The target is a KTSC domain-containing protein from Eubacteriales.

Target sequence: MTIIDKIYDLTYNEILTPYNLIDNLKLDNYHEIKYAKNNDGIIAEVICDVSQTRTSFYYQFNFDNFLNEIYYFEGNVKEYLFNRSAELSNLRSKFINTENCV

Starting nanobody, numbered sequentially along the chain: QVQLQESGGGLVQPGGSLRLSCAASGRLTRPLYASWFRQAPGKEREFVAVAFFIPPGVFYADSVQGRFTVSRDDAKNTVYLQMNSLKPEDTAVYYCAIRDKDDSGRQYLYWGQGTQVTVSS

Structure prediction before any mutation:
């Protein structure tokens, strides 16, 4: 359990990069990936269909190409699907008790 | 409550193909991702591929990129790994894992039992 959460986080951050995200454009439900630079790094807007609804997902990478955030908008509300700071805090809390670290 | 069972492994010649299946028995509520891992004798378990449900996306280990394809059939609660251009280095026990989120936000990680893939002349 705990080790797979760690592997998931490492895999997500190590495998998902600005460079390999574009490979997903070949998928049937992907329409567009737009890359831009902002003050935090590289942001990618992925436009794809989820349950027959066209949705924009935003992938914020830092300047070292590590994924920091994934979010989308539901109306005017920003919804986070991934937030590195929140994920690291959650993992750290689970490992404070050494009996739960295996 | 959910149990995963891999199938489709076997013996195949180099350059051959296999398709692995991972079937979930029981109800998934809000699956987040399905992943494949493998472990060769005497080696550490390694990541192979992941299919995210939201946002949709697939990602691969460098060693299998371009040769393996992960996919899913949500109606059947089944995840697939299509393995093409197999090499002896792909010989391993292959495991699937699915991470699911319930209505209270609690997450569960389910593992399969593994299926053997052997690539040999």

All structures and outcomes here come from computed predictions of the interface, and no affinity has been measured.

What happens when the binder changes F to L at position 52, V to I at 58 and R to E at 99? In CDR2, F52 packs against target Y12 and V58 makes a backbone hydrogen bond to target N24, while R99 in CDR3 grazes target I4.

Predicted affinity increases, and this becomes the best design so far. The binder shifts, leaving L52 and E99 without steady contacts. I58 keeps the hydrogen bond and reaches target L27. Its extra carbon may help, but the three mutations share the credit.

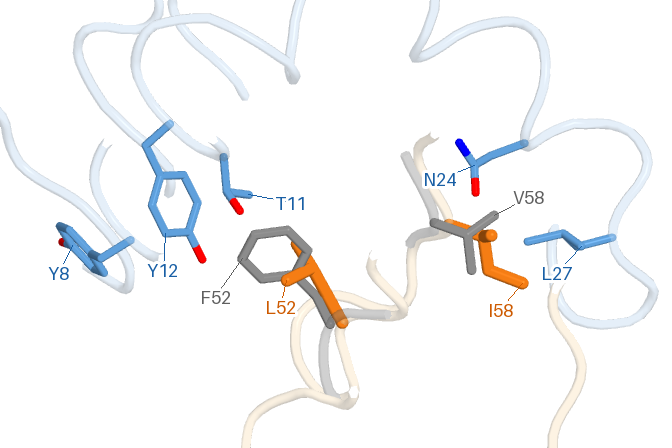
V to I at 58 and F to L at 52 near target Y12, N24 and L27, with old side chains gray, new ones orange and target residues blue. In every panel, a dashed line is a polar contact in that particular model; a bond that most other predictions lack is treated as absent in the text.

How does that design respond to L to F at position 52, G to L at 57 and Q to F at 107? Only G57 touches the target, lightly, at N24 and Y30.

The design badly underperforms in silico and is dropped. No reliable pose emerges. Leucine may crowd a turn that needs glycine's small size, though this step cannot separate the mutations.

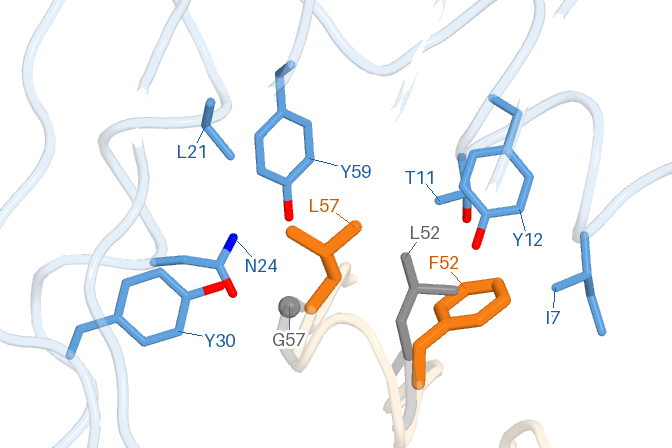
G to L at 57 and L to F at 52, with target Y12, N24 and Y30.

What does I to L at position 54 do? This CDR2 isoleucine rests on target F57 and L81.

The modelled interaction gets weaker, so isoleucine stays. L54 keeps both partners and adds target V50, but the binder moves, and its P56 loses target F57 while its I58 loses target L27. Moving the side chain's branch point seems to unsettle the neighboring packing.

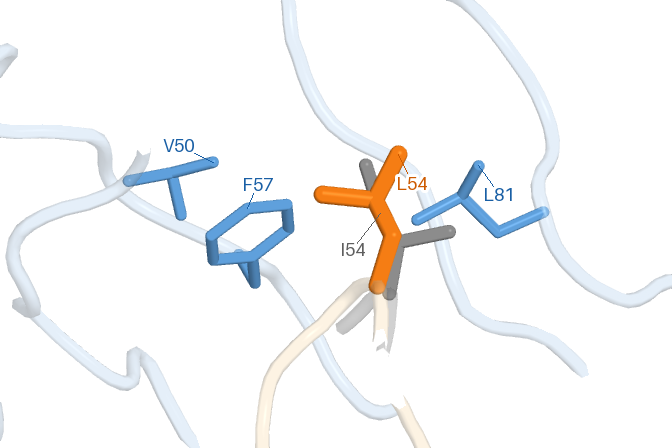
I to L at 54, with target V50, F57 and L81.

What about P to Y at position 56? The proline packs against target C48, V50 and F57, and its backbone hydrogen-bonds to target Y30.

Predicted affinity decreases sharply, and the mutation is discarded. Y56 retains only the hydrogen bond. In the shifted pose, binder P55 gains target C48 but leaves I70 and L81, and binder E99 approaches the like-charged target E87. Tyrosine is probably too large for this site.

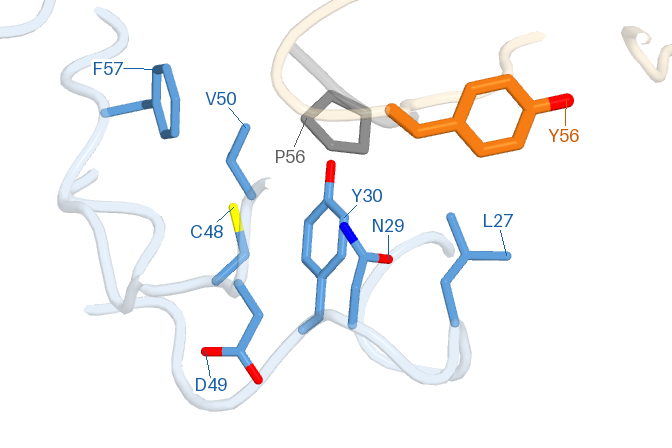
P to Y at 56, with target Y30, C48, V50 and F57.

Next door, what follows from P to I at position 55? This proline sits among target F57, Y59, I70 and L81.

The mutation is predicted to weaken binding greatly and is not kept. I55 misses target I70, and binder I54 and P56 both lose target F57. Isoleucine is hydrophobic too, so proline's compact ring and constrained backbone are probably what matter.

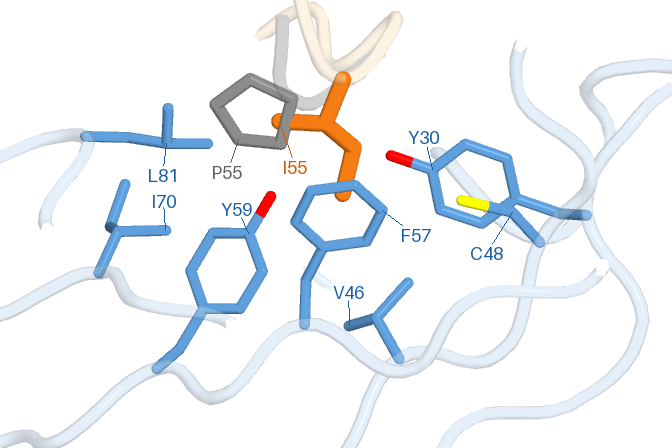
P to I at 55, with target F57, Y59, I70 and L81.

Suppose the step is P to W at position 55, P to I at 56 and L to K at 109? The prolines fill the target's hydrophobic patch around F57, and L109 in CDR3 brushes target I3.

The modelled interaction gets much weaker, and all three are dropped. W55 leaves the patch and merely skims target L27, N29 and Y30, while I56 takes over some of the packing and K109 has no steady partner. Tryptophan's bulk is a plausible cause, though it is not tested alone.

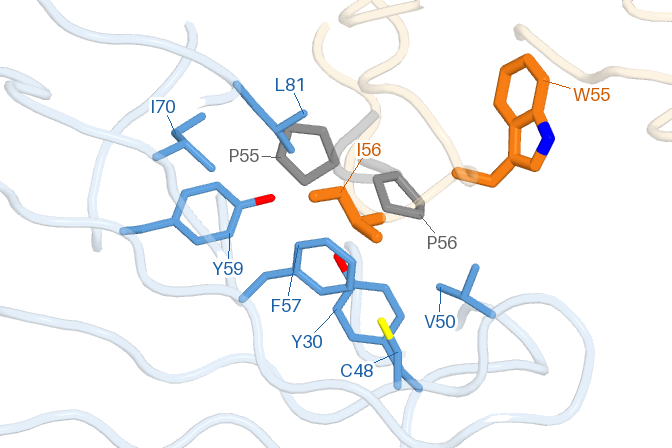
P to I at 56 and P to W at 55, with target Y30, C48, F57 and L81.

What comes of I to F at position 54, P to D at 56 and Y to W at 108? I54 and P56 share target F57, whereas Y108 has no steady contact.

This combination underperforms in silico and is set aside. F54 adds target V50 and Y72, and W108 finds no partner. D56 trades hydrophobic packing for a hydrogen bond to target N29, and binder P55 loses target Y59 and I70. The new contacts apparently cannot repay the lost ones.

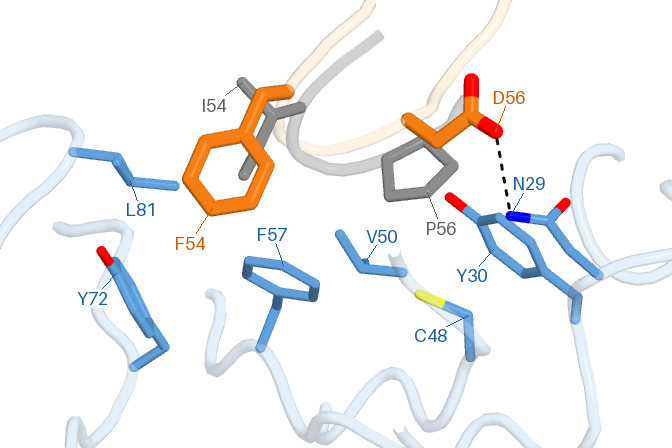
P to D at 56 and I to F at 54, with target N29, V50, F57 and Y72.

How does P to T at position 55 compare, given the proline's packing on target F57, Y59, I70 and L81?

Predicted affinity falls steeply, so proline remains. T55 hydrogen-bonds to target Y59 but loses I70, and binder positions 56 and 58 also shed packing. A small polar side chain seems a poor substitute for the ring.

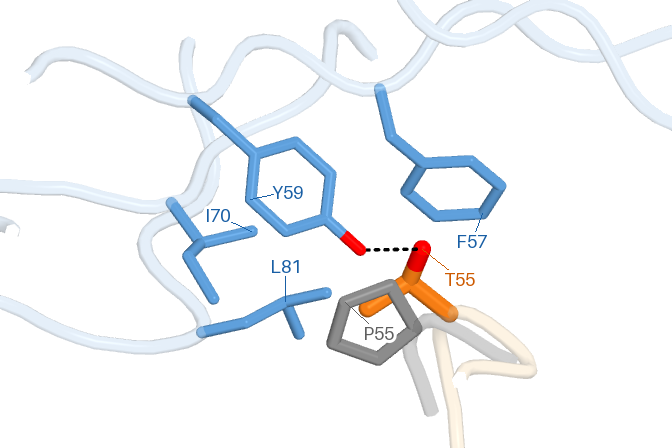
P to T at 55, with target F57, Y59, I70 and L81.

What is the effect of F to Y at position 59 of the binder? This CDR2 ring lies against target L16, N20 and L21.

The mutation is predicted to strengthen binding and joins the best design so far. The tyrosine keeps L16 and L21 but not N20, and binder S35 gains a hydrogen bond to target K6. The added hydroxyl shows no hydrogen bond of its own, so the benefit may be indirect. In this model, binder L52 also touches target L10, and CDR1 and E99 engage the target's N-terminal end.

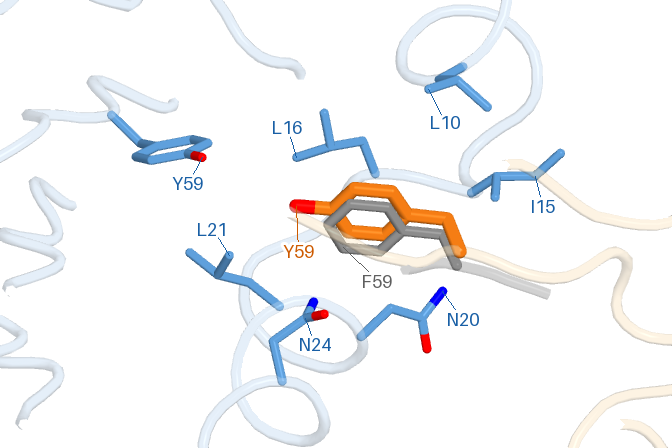
F to Y at binder position 59, with target L16, N20 and L21.

From there, what happens with L to I at position 32, Y to T at 33 and P to I at 55? In CDR1, L32 and Y33 cover target I3, with Y33 also on target K6. P55 occupies its usual patch.

The design does far worse in silico and is abandoned. Neither new CDR1 residue holds a contact, and I55 again misses target I70. Isoleucine at 55 was already costly alone, so CDR1's share is uncertain.

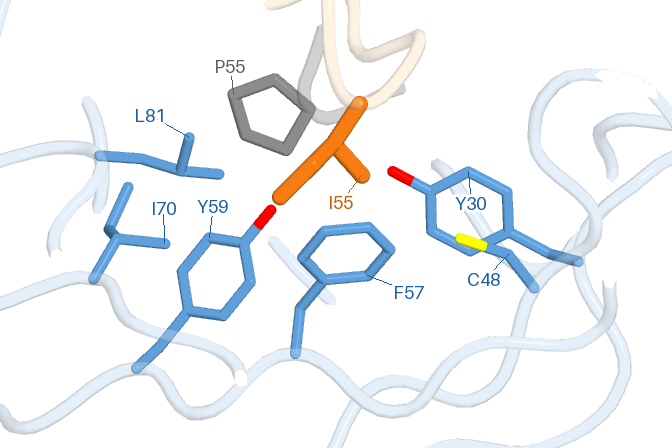
P to I at 55, with target F57, Y59, I70 and L81.

What about S to A at position 35, E to D at 99 and L to M at 109? S35 hydrogen-bonds to target K6, E99 packs on target T2 and hydrogen-bonds to the backbone of I3, and L109 grazes target M1.

Predicted affinity drops substantially, and none is retained. All three positions lose contact, as do binder L32 and Y33. Alanine lacks the hydroxyl and aspartate has less reach, so either could release this edge of the interface.

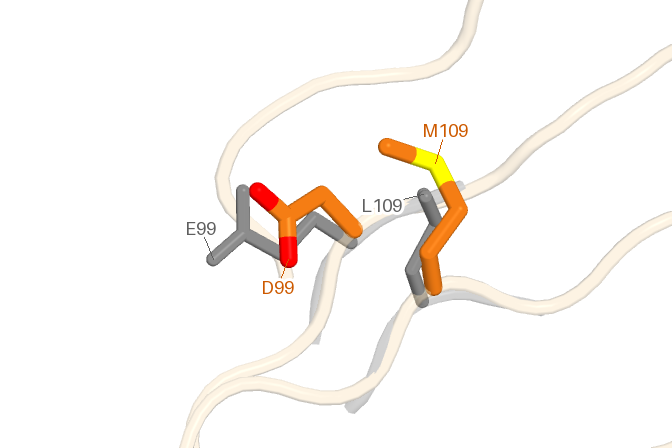
E to D at 99 and L to M at 109, with the old binder laid onto the new pose and no target residue close enough to draw.

How does the binder fare with L to F at position 52, I to L at 58 and Y to H at 59? These residues pack on target L10, L27, and the L16 and L21 pair, respectively.

The modelled interaction weakens markedly, so the set is rejected. The binder adopts a different pose, with F52 off target L10 and L58 off target L27. H59 keeps both leucines and hydrogen-bonds to target N24. Poorer hydrophobic fit is a likely reason, but no single mutation can be blamed.

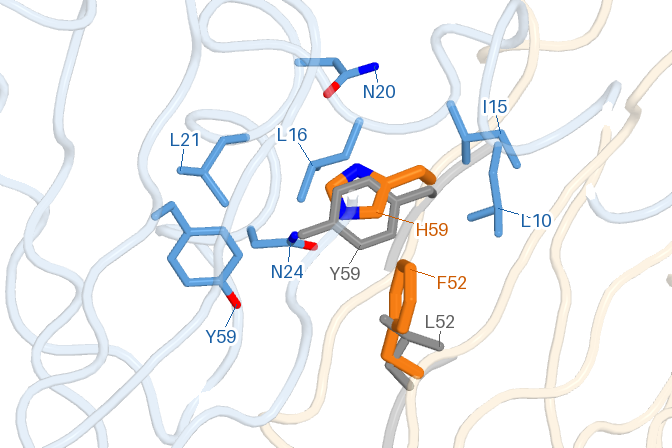
Y to H at 59 and L to F at 52, with target L10, L16, L21 and N24.

What does E to R at position 99, the starting residue, do alone? The glutamate contacts target T2 and the backbone of I3.

It is predicted to weaken binding considerably, and glutamate stays. R99 has no steady contact, and binder L32 and Y33 let go of the target. A carboxylate can accept a hydrogen bond from an exposed backbone NH near a helix's start, which arginine cannot. Glutamate may thereby anchor CDR1 too.

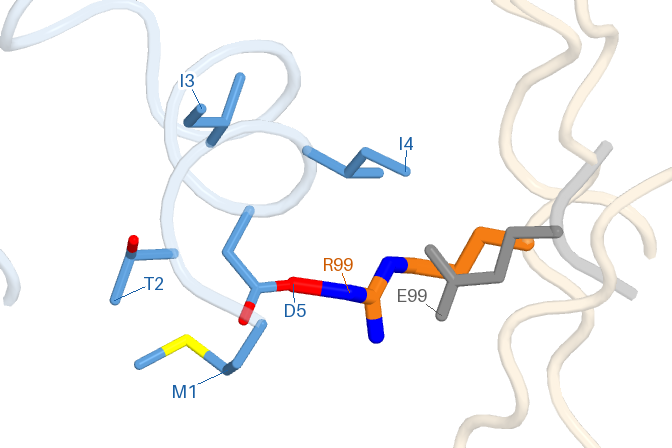
E to R at 99, with target M1, T2 and I3.

With tyrosine now at binder position 59, what does P to I at position 55 do alone? The proline still contacts target F57, Y59, I70 and L81.

Predicted affinity decreases greatly, and the mutation is dropped. This time no dependable pose appears, which supports the idea that proline shapes the loop.

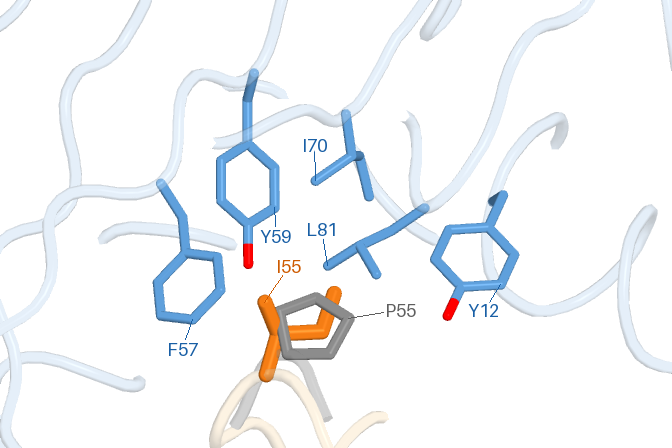
P to I at 55, with target F57, Y59, I70 and L81.

What results from L to V at position 52, G to W at 57 and I to V at 58? L52 touches target L10, G57 skims target N24 and Y30, and I58 contacts target N24 and L27.

The variant underperforms heavily in silico and is discarded. Without a trustworthy pose, contacts cannot explain this, though a bulky replacement for G57 is again a suspect.

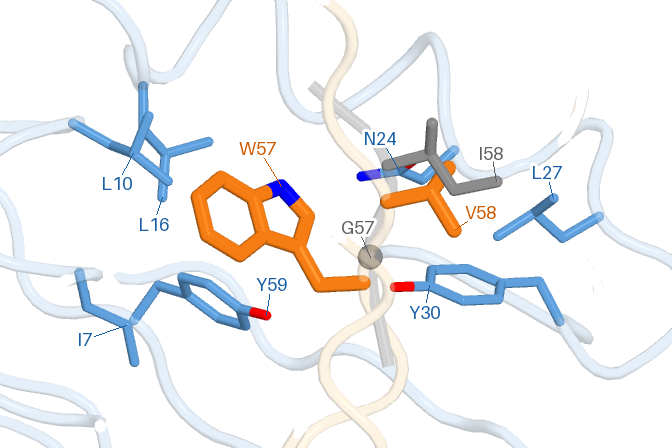
G to W at 57 and I to V at 58, with target N24, L27 and Y30.

And what of L to I at position 32, P to L at 55 and E to H at 99? L32 and E99 hold target I3, while P55 sits against target F57 and its neighbors.

The modelled interaction is far weaker, and these mutations are also left out. The binder has no well-defined placement. Earlier single mutations suggest that replacing either P55 or E99 could suffice.

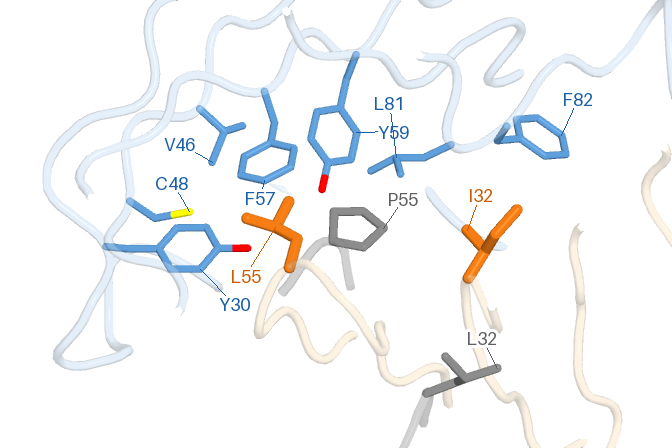
P to L at 55 and L to I at 32, with target F57, Y59 and L81.

The best design overall carries F to L at 52, V to I at 58, F to Y at 59 and R to E at 99. It far outperforms the start in silico, with a confidently predicted interface.

Final sequence: QVQLQESGGGLVQPGGSLRLSCAASGRLTRPLYASWFRQAPGKEREFVAVALFIPPGIYYADSVQGRFTVSRDDAKNTVYLQMNSLKPEDTAVYYCAIEDKDDSGRQYLYWGQGTQVTVSS

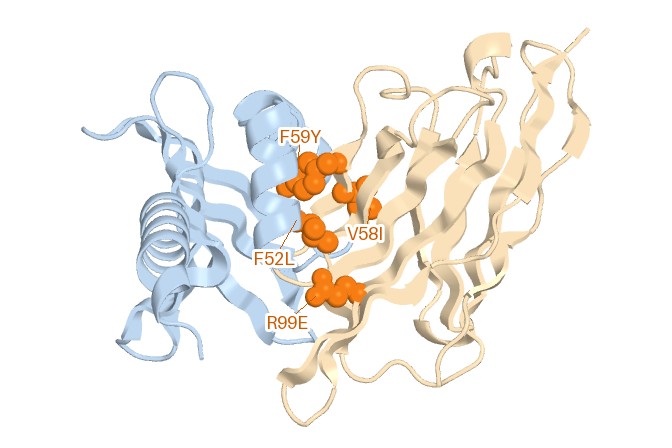
The final complex, with the target pale blue, the binder pale orange and side chains that differ from the start as orange spheres.

The predictions favor a compact hydrophobic CDR2 tip, with binder I54, P55 and P56 fitted against target C48, V50, F57, Y59, I70 and L81. Backbone hydrogen bonds from binder positions 56 and 58 reach target Y30 and N24. Tyrosine is preferred to phenylalanine at binder position 59, over target L16 and L21. Aliphatic L52 and I58 and a small G57 also appear suitable, although they are never tested singly.

At the target's N-terminal end, the models favor glutamate at binder position 99 for the I3 backbone, alongside L32 and Y33 for packing and the S35 hydroxyl for target K6. They argue against replacing either proline, adding bulk at 57, putting arginine at 99, or trading close hydrophobic packing for an extra hydrogen bond.